# Editing an antibody Fv against a molybdopterin synthase sulfur carrier subunit

The surface covered by this antibody Fv combines two short helices with neighbouring loops and a strand, and mixes charged side chains with hydrophobic ones. It belongs to the molybdopterin synthase sulfur carrier subunit from Gammaproteobacteria. Nothing here is measured: all structures and binding effects are computational predictions.

Target sequence: MTVAAVQVNVLFFASIREAVGVDRIQVAIKGEHNDIAAVIDKLCQQNPCWAVVIKSRKVLAALNQEMAHFDSTVSDGDEIALFPPVTGG

Starting Fv: VH: EVQLLESGGGLVQPGGSLRLSCAASGFISSAADLSWVRQAPGKGLEWVSAIDGNSGTTYYADSVKGRFTISRDNSKNTLYLQMNSLRAEDTAVYYCAKILYGGKVFEFWGQGTLVTVSS VL: DIVMTQSPDSLAVSLGERATINCKSSQSLLEDEDEPDDLAWYQQKPGQPPKLLIYWAFYPSSGVPDRFSGSGSGTDFTLTISSLQAEDVAVYYCQQDLQLPLTFGQGTKVEIK

The two are predicted to dock like this:
């Protein structure tokens, strides 16, 4: 049984972009469940300095320009945006 | 879709032991922070224990520290709670919960399993 | 430990009317000036597990109807149900996620008047 690999684009916005120092990165994942959380974990494995930055913050995700749950399934060619939540009053 | 299914609850005498299991699916369990939360019959919610998905670090409420052990088996996508030296005040429905990514809130909950410690 | 105190303990509201539940923490739930406050709200219907409604004070969880909204900051927070429906009969809990041990309010029971 072959587990399908997927390539996704991760975009960083606002304070997340400033902290990681790049606008975007392409990530490949191969697993039984390919979700946004798995993409982020792979990203942090490849870039250990980013793990501290991303994991220490409140982070929201969008999948293909729609707000998404971190357990949302990703497909090949998908685009994940990571951005901080809006501060409230 | 995230699913959490608890098992292992039952009737036990004070001083006894039980091991609770939580079968998880719909997410990469090694990445997820997981927790046990309990609710005594007719009462409110009490956090019991948590395990960090990345570091494996475990955390416990003072009321259970030294008696309960949280663990996970990522090959089986299963969370455990080993409960030793049980007391009447441990009687509760025990919920397995998945913690929101980037926070410490309980995003998804199982149906719960009842533990009754008979006096 | 951060003590979470809800008011009222019980609330009766007519169908279609506004329900307001308050939650007060024993210390500020602001983690960082650039981040939202560390407060969540849960709904628990009879015989069911709790369900996350609102996290980080303002953000609705997936599938939560628009009539539910969170407000407040610091130590004082509010859950508002703008137009109470029959299915909203439940106990509501606030929870701080600033620090361990994670703590909940004592619950507010919402009933139809």
């Amino acid at each position: 049984m072959t587990v399908a690999a997927v390539q996704v684009n991760v975009l960083f916005f606002a304070s997340i972009r400033e902290a990681v120092g790049v606008d975007r990165i392409q990530v490949a994942i191969k697993g039984e469940h390919n979700d946004i959380a798995a993409v982020i974990d792979k990203l942090c494995q490849q870039n250990p300095c980013w793990a501290v930055v991303i994991k220490s913050r409140k982070v929201l995700a969008a999948l293909n320009q729609e707000m998404a749950h971190f357990d949302s399934t990703v497909s090949d060619g998908d685009e994940i945006a990571l951005f901080p939540p809006v501060t409230g009053g | 879709e995230v699913q959490l299914l608890e098992s292992g609850g039952g009737l036990v005498q004070p001083g006894g032991s039980l091991r609770l299991s939580c079968a998880a699916s719909g997410f990469i369990s090694s990445a997820a922070d997981l927790s046990w939360v309990r609710q005594a019959p007719g009462k409110g919610l009490e956090w019991v224990s948590a395990i960090d998905g990345n570091s494996g670090t475990t955390y416990y409420a003072d009321s259970v520290k030294g008696r309960f052990t949280i663990s996970r088996d990522n090959s089986k996508n299963t969370l455990y709670l080993q409960m030793n030296s049980l007391r009447a005040e441990d009687t509760a429905v025990y919920y397995c919960a998945k913690i929101l990514y980037g926070g410490k809130v309980f995003e998804f909950w199982g149906q719960g399993t009842l533990v009754t410690v008979s006096s | 430990d951060i003590v979470m105190t809800q008011s009222p303990d019980s609330l009766a509201v007519s169908l279609g009317e506004r329900a307001t539940i308050n939650c007060k923490s024993s210390q500020s739930l602001l983690e960082d000036e650039d981040e939202p406050d560390d407060l969540a709200w849960y709904q628990q219907k009879p015989g069911q597990p709790p369900k996350l409604l609102i996290y980080w004070a303002f953000y609705p969880s997936s599938g939560v109807p628009d009539r539910f909204s969170g407000s407040g900051s610091g130590t004082d927070f509010t859950l508002t149900i703008s137009s109470l429906q029959a299915e909203d009969v439940a106990v509501y809990y606030c929870q701080q996620d600033l620090q361990l041990p994670l703590t909940f309010g004592q619950g507010t029971k919402v009933e139809i008047k």

Binder residues are marked HC (heavy chain) or LC (light chain) and numbered sequentially along each chain. Unmarked residues belong to the target. At the start, HC Y101 rests against A37, I40, K55 and F70, while acidic residues of CDR-L1 surround K58. Each design is built from, and compared with, the best so far, called the template.

## Design 1: LC E31D and LC F58L

LC E31 in CDR-L1 forms a salt bridge with K58, and LC F58 in CDR-L2 lies against G88. The design ranks about level with the template, which stays. The shorter LC D31 keeps the bridge, while LC L58 only grazes G88 and G89, suggesting that the aromatic contact matters little.

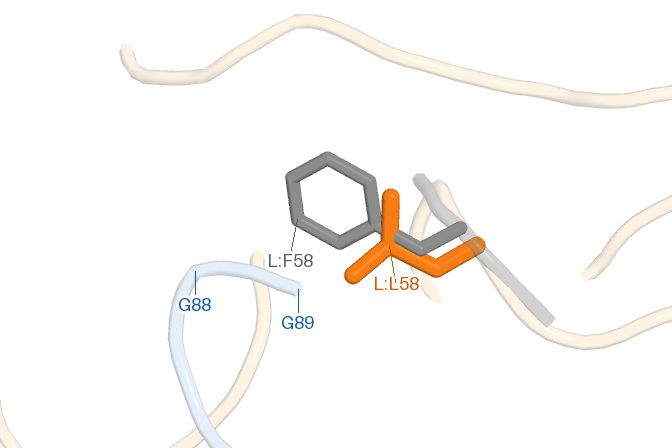
LC F58L beside G88 and G89, with the old side chain in gray, the new one in orange and target residues in blue. Each close-up shows one of several predicted models, with close polar atoms joined by dashes; the text follows the consensus of the predictions, so the two can differ.

## Design 2: HC S30D

HC S30 in CDR-H1 has no stable contact with the target. Predicted binding is essentially unchanged, and the edit is left behind. HC D30 finds no partner either. Elsewhere, HC D52 and HC N54 engage K55 without a visible benefit.

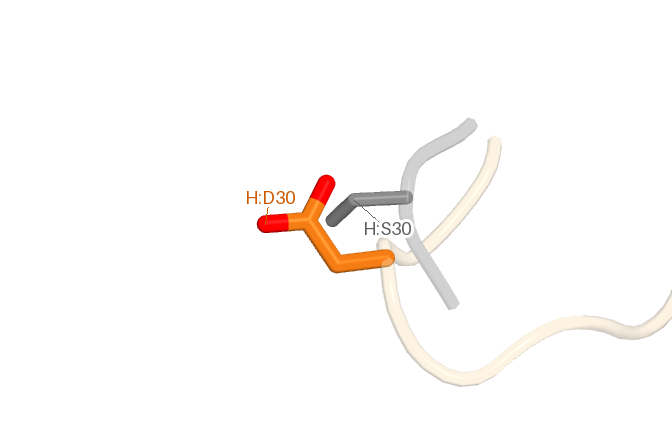
HC S30D, with no target residue near enough to draw.

## Design 3: HC S29N and HC E107M

HC S29 in CDR-H1 makes no lasting contact. HC E107 in CDR-H3 hydrogen-bonds to H69 but sits near the like charge of D71. The pair is predicted to bind more tightly and becomes the template. HC M107 settles against F70, while HC N29 remains free. Replacing charge repulsion with a hydrophobic contact plausibly helps, though neither edit is tested alone.

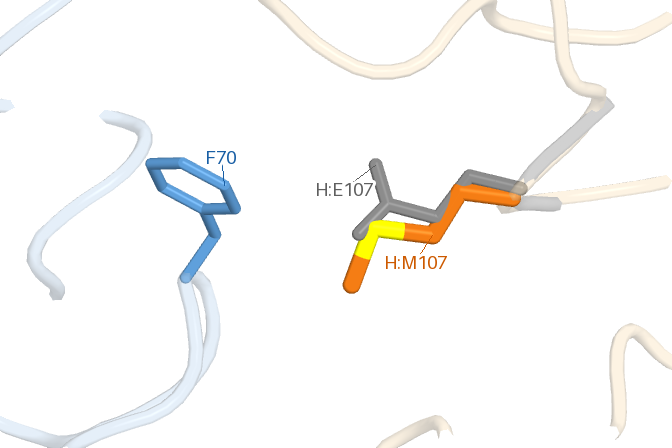
HC E107M beside F70, with the old binder laid onto the new pose.

## Design 4: HC S30D and HC A31G

In CDR-H1, HC S30 now brushes Q45, and HC A31 touches D41 and hydrogen-bonds to K55 through its backbone. The modelled interface improves, and both edits carry forward. HC D30 forms a salt bridge with K42 and a hydrogen bond with Q45. HC G31 makes only light contact, and HC F27 reaches H33, N34 and D35. Since aspartate made no difference in design 2, glycine or the intervening edits may let the loop position it.

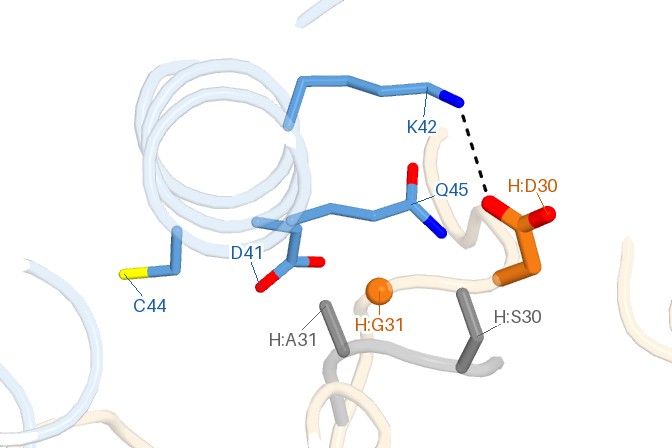
HC A31G and HC S30D with D41, K42, C44 and Q45.

## Design 5: HC D30K and LC P36I

HC D30 pairs with K42 and Q45, while LC P36 in CDR-L1 touches K58, P85 and T87. This design ranks lower and is dropped. HC K30 loses the salt bridge and brings positive charge toward K42, a likely cost. LC I36 keeps K58 and P85, but LC E35 loses its bridge to K58, so either edit could contribute.

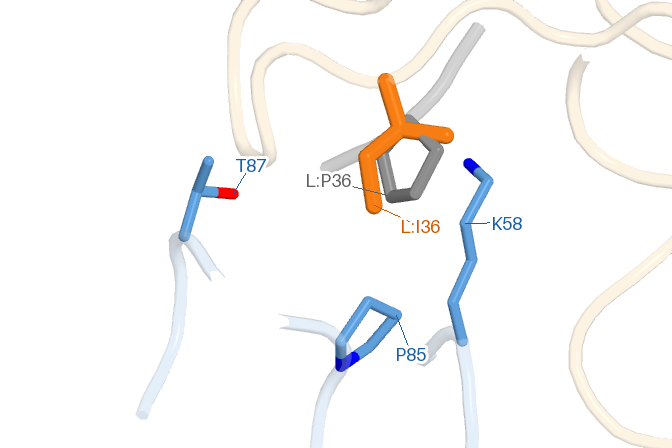
LC P36I with K58, P85 and T87.

## Design 6: HC Y101F

HC Y101 in CDR-H3 contacts I40, C44 and K55. Removing its hydroxyl gives a predicted gain and a new template. HC F101 sits among I40, I54, V59 and F70. These hydrophobic neighbours probably favor a ring with no polar group to bury.

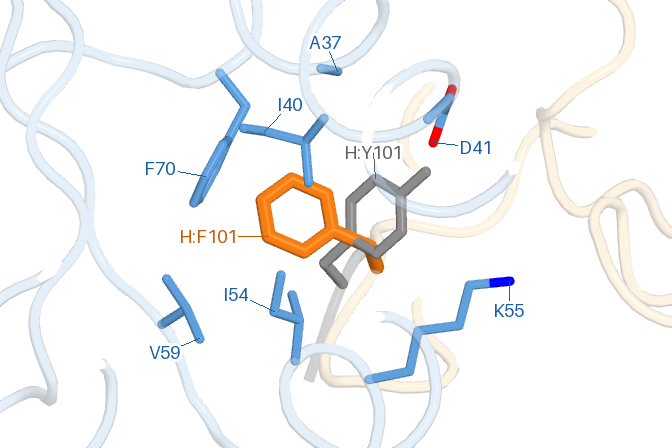
HC Y101F among A37, I40, I54, V59 and F70.

## Design 7: HC N54S

HC N54 in CDR-H2 hydrogen-bonds to K55. With serine, the design is more likely to bind, by the model, and the edit is kept. HC S54 preserves the hydrogen bond and adds contact with C44, perhaps because the shorter side chain fits closer to the helix.

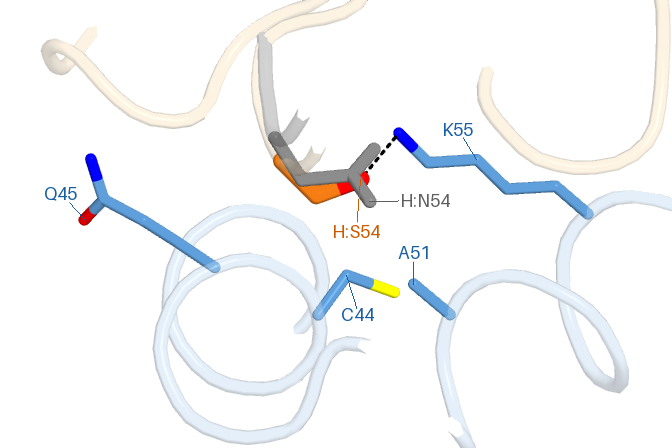
HC N54S near C44, Q45, A51 and K55.

## Design 8: HC N29S and HC F101V

HC N29 now hydrogen-bonds to the A38 backbone and leans on K42, while HC F101 occupies the hydrophobic patch. The predicted loss is large, so the template stands. HC V101 reaches only I40, HC S29 bonds to D41 instead, and HC D30 loses its K42 bridge. Valine is probably too small for the patch, but CDR-H1 is disturbed as well.

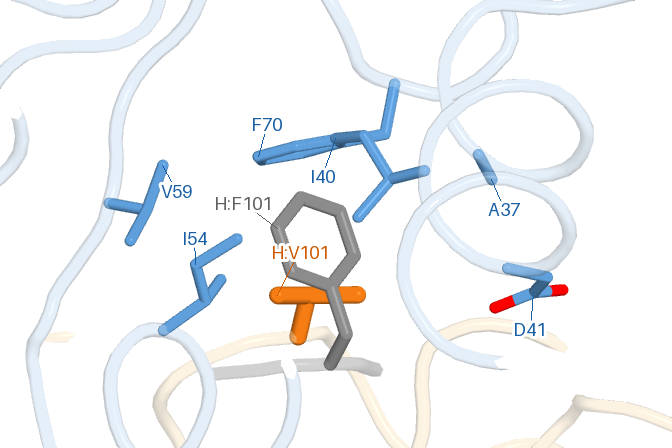
HC F101V with I40, I54, V59 and F70.

## Design 9: HC D30Q

HC D30 bridges to K42 and hydrogen-bonds to Q45 through both side chain and backbone. The variant is predicted to bind more weakly and is set aside. HC Q30 merely skims Q45, and HC N29 leaves K42. This single edit suggests that a short, acidic side chain anchors the loop here.

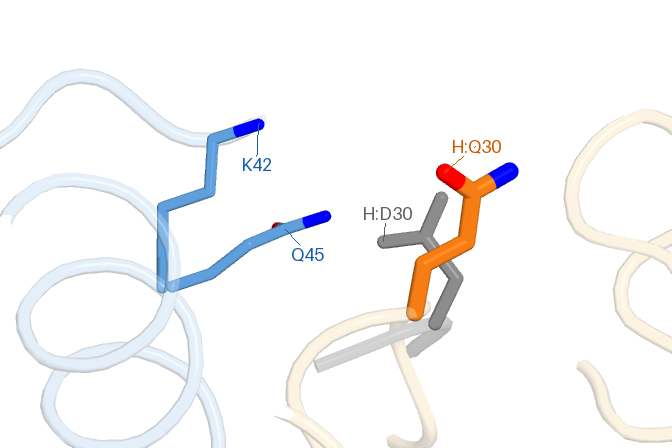
HC D30Q beside K42 and Q45.

## Design 10: LC L102P

LC L102 in CDR-L3 has no regular target partner. The ranking hardly moves, and the template is retained. Proline also stays clear of the target. HC M107 loses contact with A37 and D71, apparently at little cost.

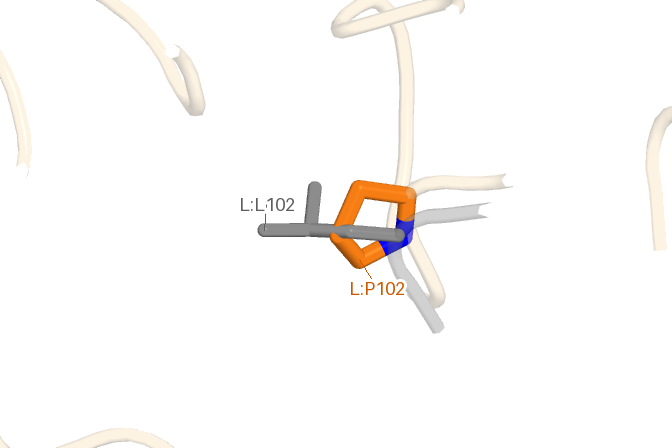
LC L102P, with no target residue within drawing distance.

## Design 11: HC G26M and HC G31K

Both glycines lie in CDR-H1, HC G26 just reaching H33 and HC G31 lightly meeting D41 and Q45. The design is far less likely to bind, by the model, and is discarded. It cannot be placed reliably, so no new contacts can be read. Long side chains may crowd the target or alter a loop shape that depends on glycine.

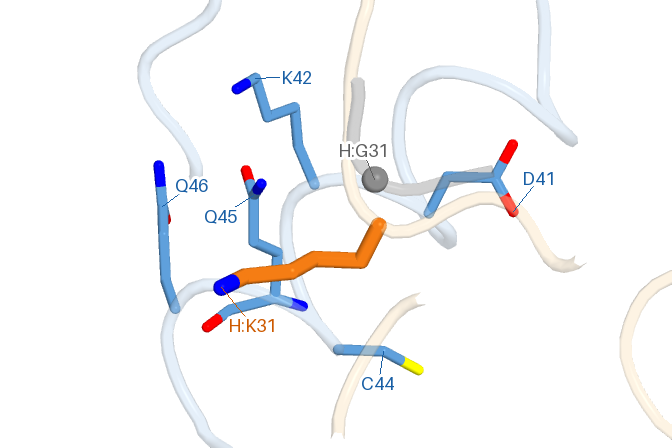
HC G31K near D41, K42 and Q45, with the variant laid onto the earlier design's pose.

## Design 12: HC G53Y and LC W56I

HC G53 in CDR-H2 grazes Q45 and K55, and LC W56 in CDR-L2 lies against K58 and V59. The result ranks far lower and is not kept. Its binding position is also uncertain. Added bulk at the glycine or loss of the broad tryptophan ring could be responsible, but there are no dependable contacts to settle it.

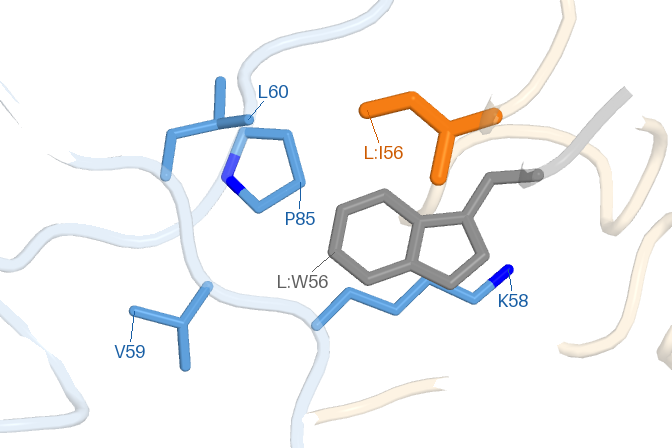
LC W56I with K58, V59, L60 and P85.

## Design 13: HC A32R and HC F101P

HC A32 in CDR-H1 brushes D41, while HC F101 contacts I40, I54, V59 and F70. The modelled interface deteriorates sharply, and the template stays. HC R32 gains a salt bridge with D41, but HC P101 retains only F70, and HC F27 leaves H33, N34 and D35. The new charge pair apparently cannot offset the lost packing.

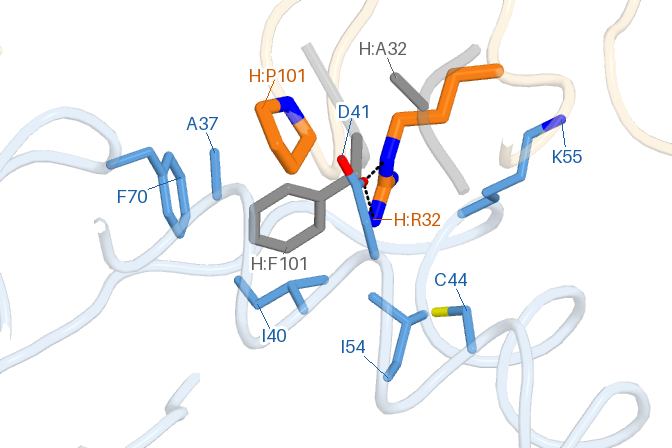
HC F101P and HC A32R with I40, D41, I54 and F70.

## Design 14: HC G102E and LC P36S

HC G102 in CDR-H3 lightly touches I54, K55, R57 and K58. LC P36 meets P85 and K58, bonding to the latter through its backbone. Binding is predicted to be weaker, so neither edit is adopted. HC E102 lies against K55 and R57 without forming a salt bridge, and LC S36 keeps K58 but loses P85. An unpaired charge or the missing proline contact may account for the decline.

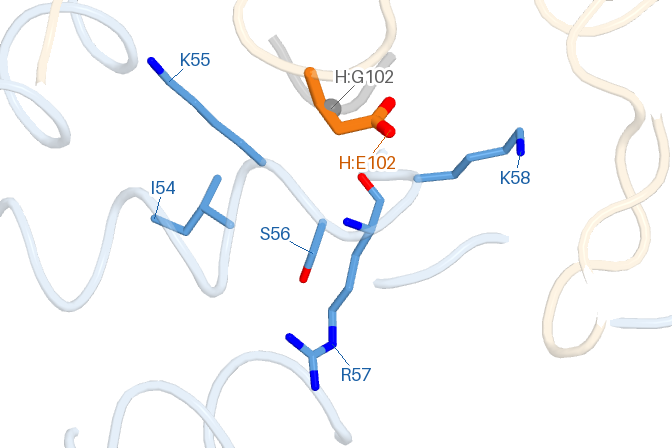
HC G102E beside K55, R57 and K58.

## Design 15: HC G31H

HC G31 sits close to D41 and Q45, with only faint contact. Histidine brings a large predicted loss and is rejected. HC H31 presses against Q45, while HC D30 loses its K42 bridge and its backbone bond to Q45. The ring probably displaces the loop, consistent with the lysine in design 11.

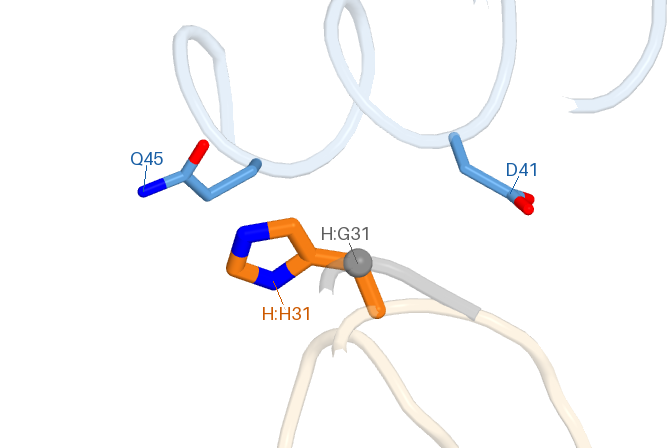
HC G31H beside D41 and Q45.

## Design 16: HC G102S and HC F108H

In CDR-H3, HC G102 skims I54, K55, R57 and K58, and HC F108 rests on D71. The design ranks higher and becomes the template. HC S102 hydrogen-bonds to the backbone of R57 and V59, while HC H108 has no stable contact. HC F101 adds A37, and LC Y55 reaches F70. Serine may suit a backbone site that glutamate did not engage, though its effect is not isolated.

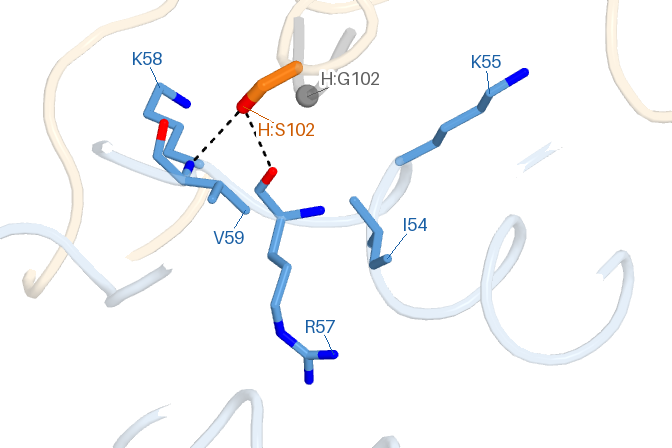
HC G102S with I54, R57, K58 and V59.

## Design 17: HC N29S and HC F101I

HC N29 holds the A38 backbone and touches K42, while HC F101 spans A37, I40, I54, V59 and F70. The modelled interface deteriorates, leaving the template in place. HC I101 contacts I40, K55 and F70 but misses I54 and V59. HC S29 makes only glancing contact, HC D30 loses K42, and HC S102 loses R57. As in design 8, both poorer packing and a loosened CDR-H1 could contribute.

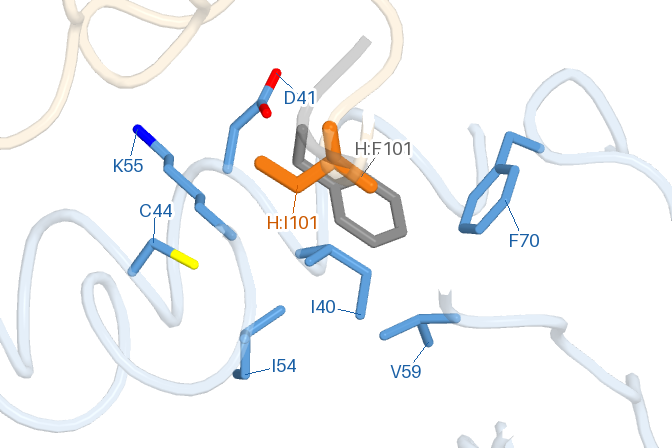
HC F101I with I40, I54, K55, V59 and F70.

## The final design

Design 16 is the best overall, ranking far higher than the start, with a confidently predicted interface. It carries HC S29N, S30D, A31G, N54S, Y101F, G102S, E107M and F108H, and its LC is unchanged.

Final Fv: VH: EVQLLESGGGLVQPGGSLRLSCAASGFINDGADLSWVRQAPGKGLEWVSAIDGSSGTTYYADSVKGRFTISRDNSKNTLYLQMNSLRAEDTAVYYCAKILFSGKVFMHWGQGTLVTVSS VL: DIVMTQSPDSLAVSLGERATINCKSSQSLLEDEDEPDDLAWYQQKPGQPPKLLIYWAFYPSSGVPDRFSGSGSGTDFTLTISSLQAEDVAVYYCQQDLQLPLTFGQGTKVEIK

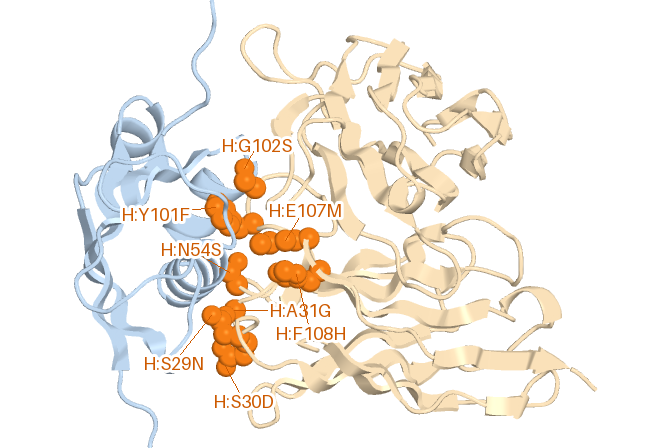
The final complex, with the target in pale blue, the binder in pale orange and side chains that differ from the start as orange spheres.

## What the target wants from a binder

The predictions favor a nonpolar aromatic ring at HC F101, filling the patch formed by A37, I40, I54, V59 and F70. Beside it, the preferred design has the hydrophobic HC M107 against F70, and the small, polar HC S102 bonding to the target backbone.

Around this core, the target's lysines take acidic partners: HC D30 for K42, HC D33 and HC D52 for K55, and LC E31, LC E35 and LC D38 for K58. HC K98 answers D41. The helices are met by compact residues at HC N29, HC G31 and HC S54, while LC P36 and LC W56 flank K58. Several of these positions are never varied alone, so their roles are inferred mainly from contacts.

The predictions argue against bulk in place of HC G31, removing the charge of HC D30 and, less directly, shrinking HC F101 or placing an acid near D71. A new contact is unlikely to pay if it displaces these anchors.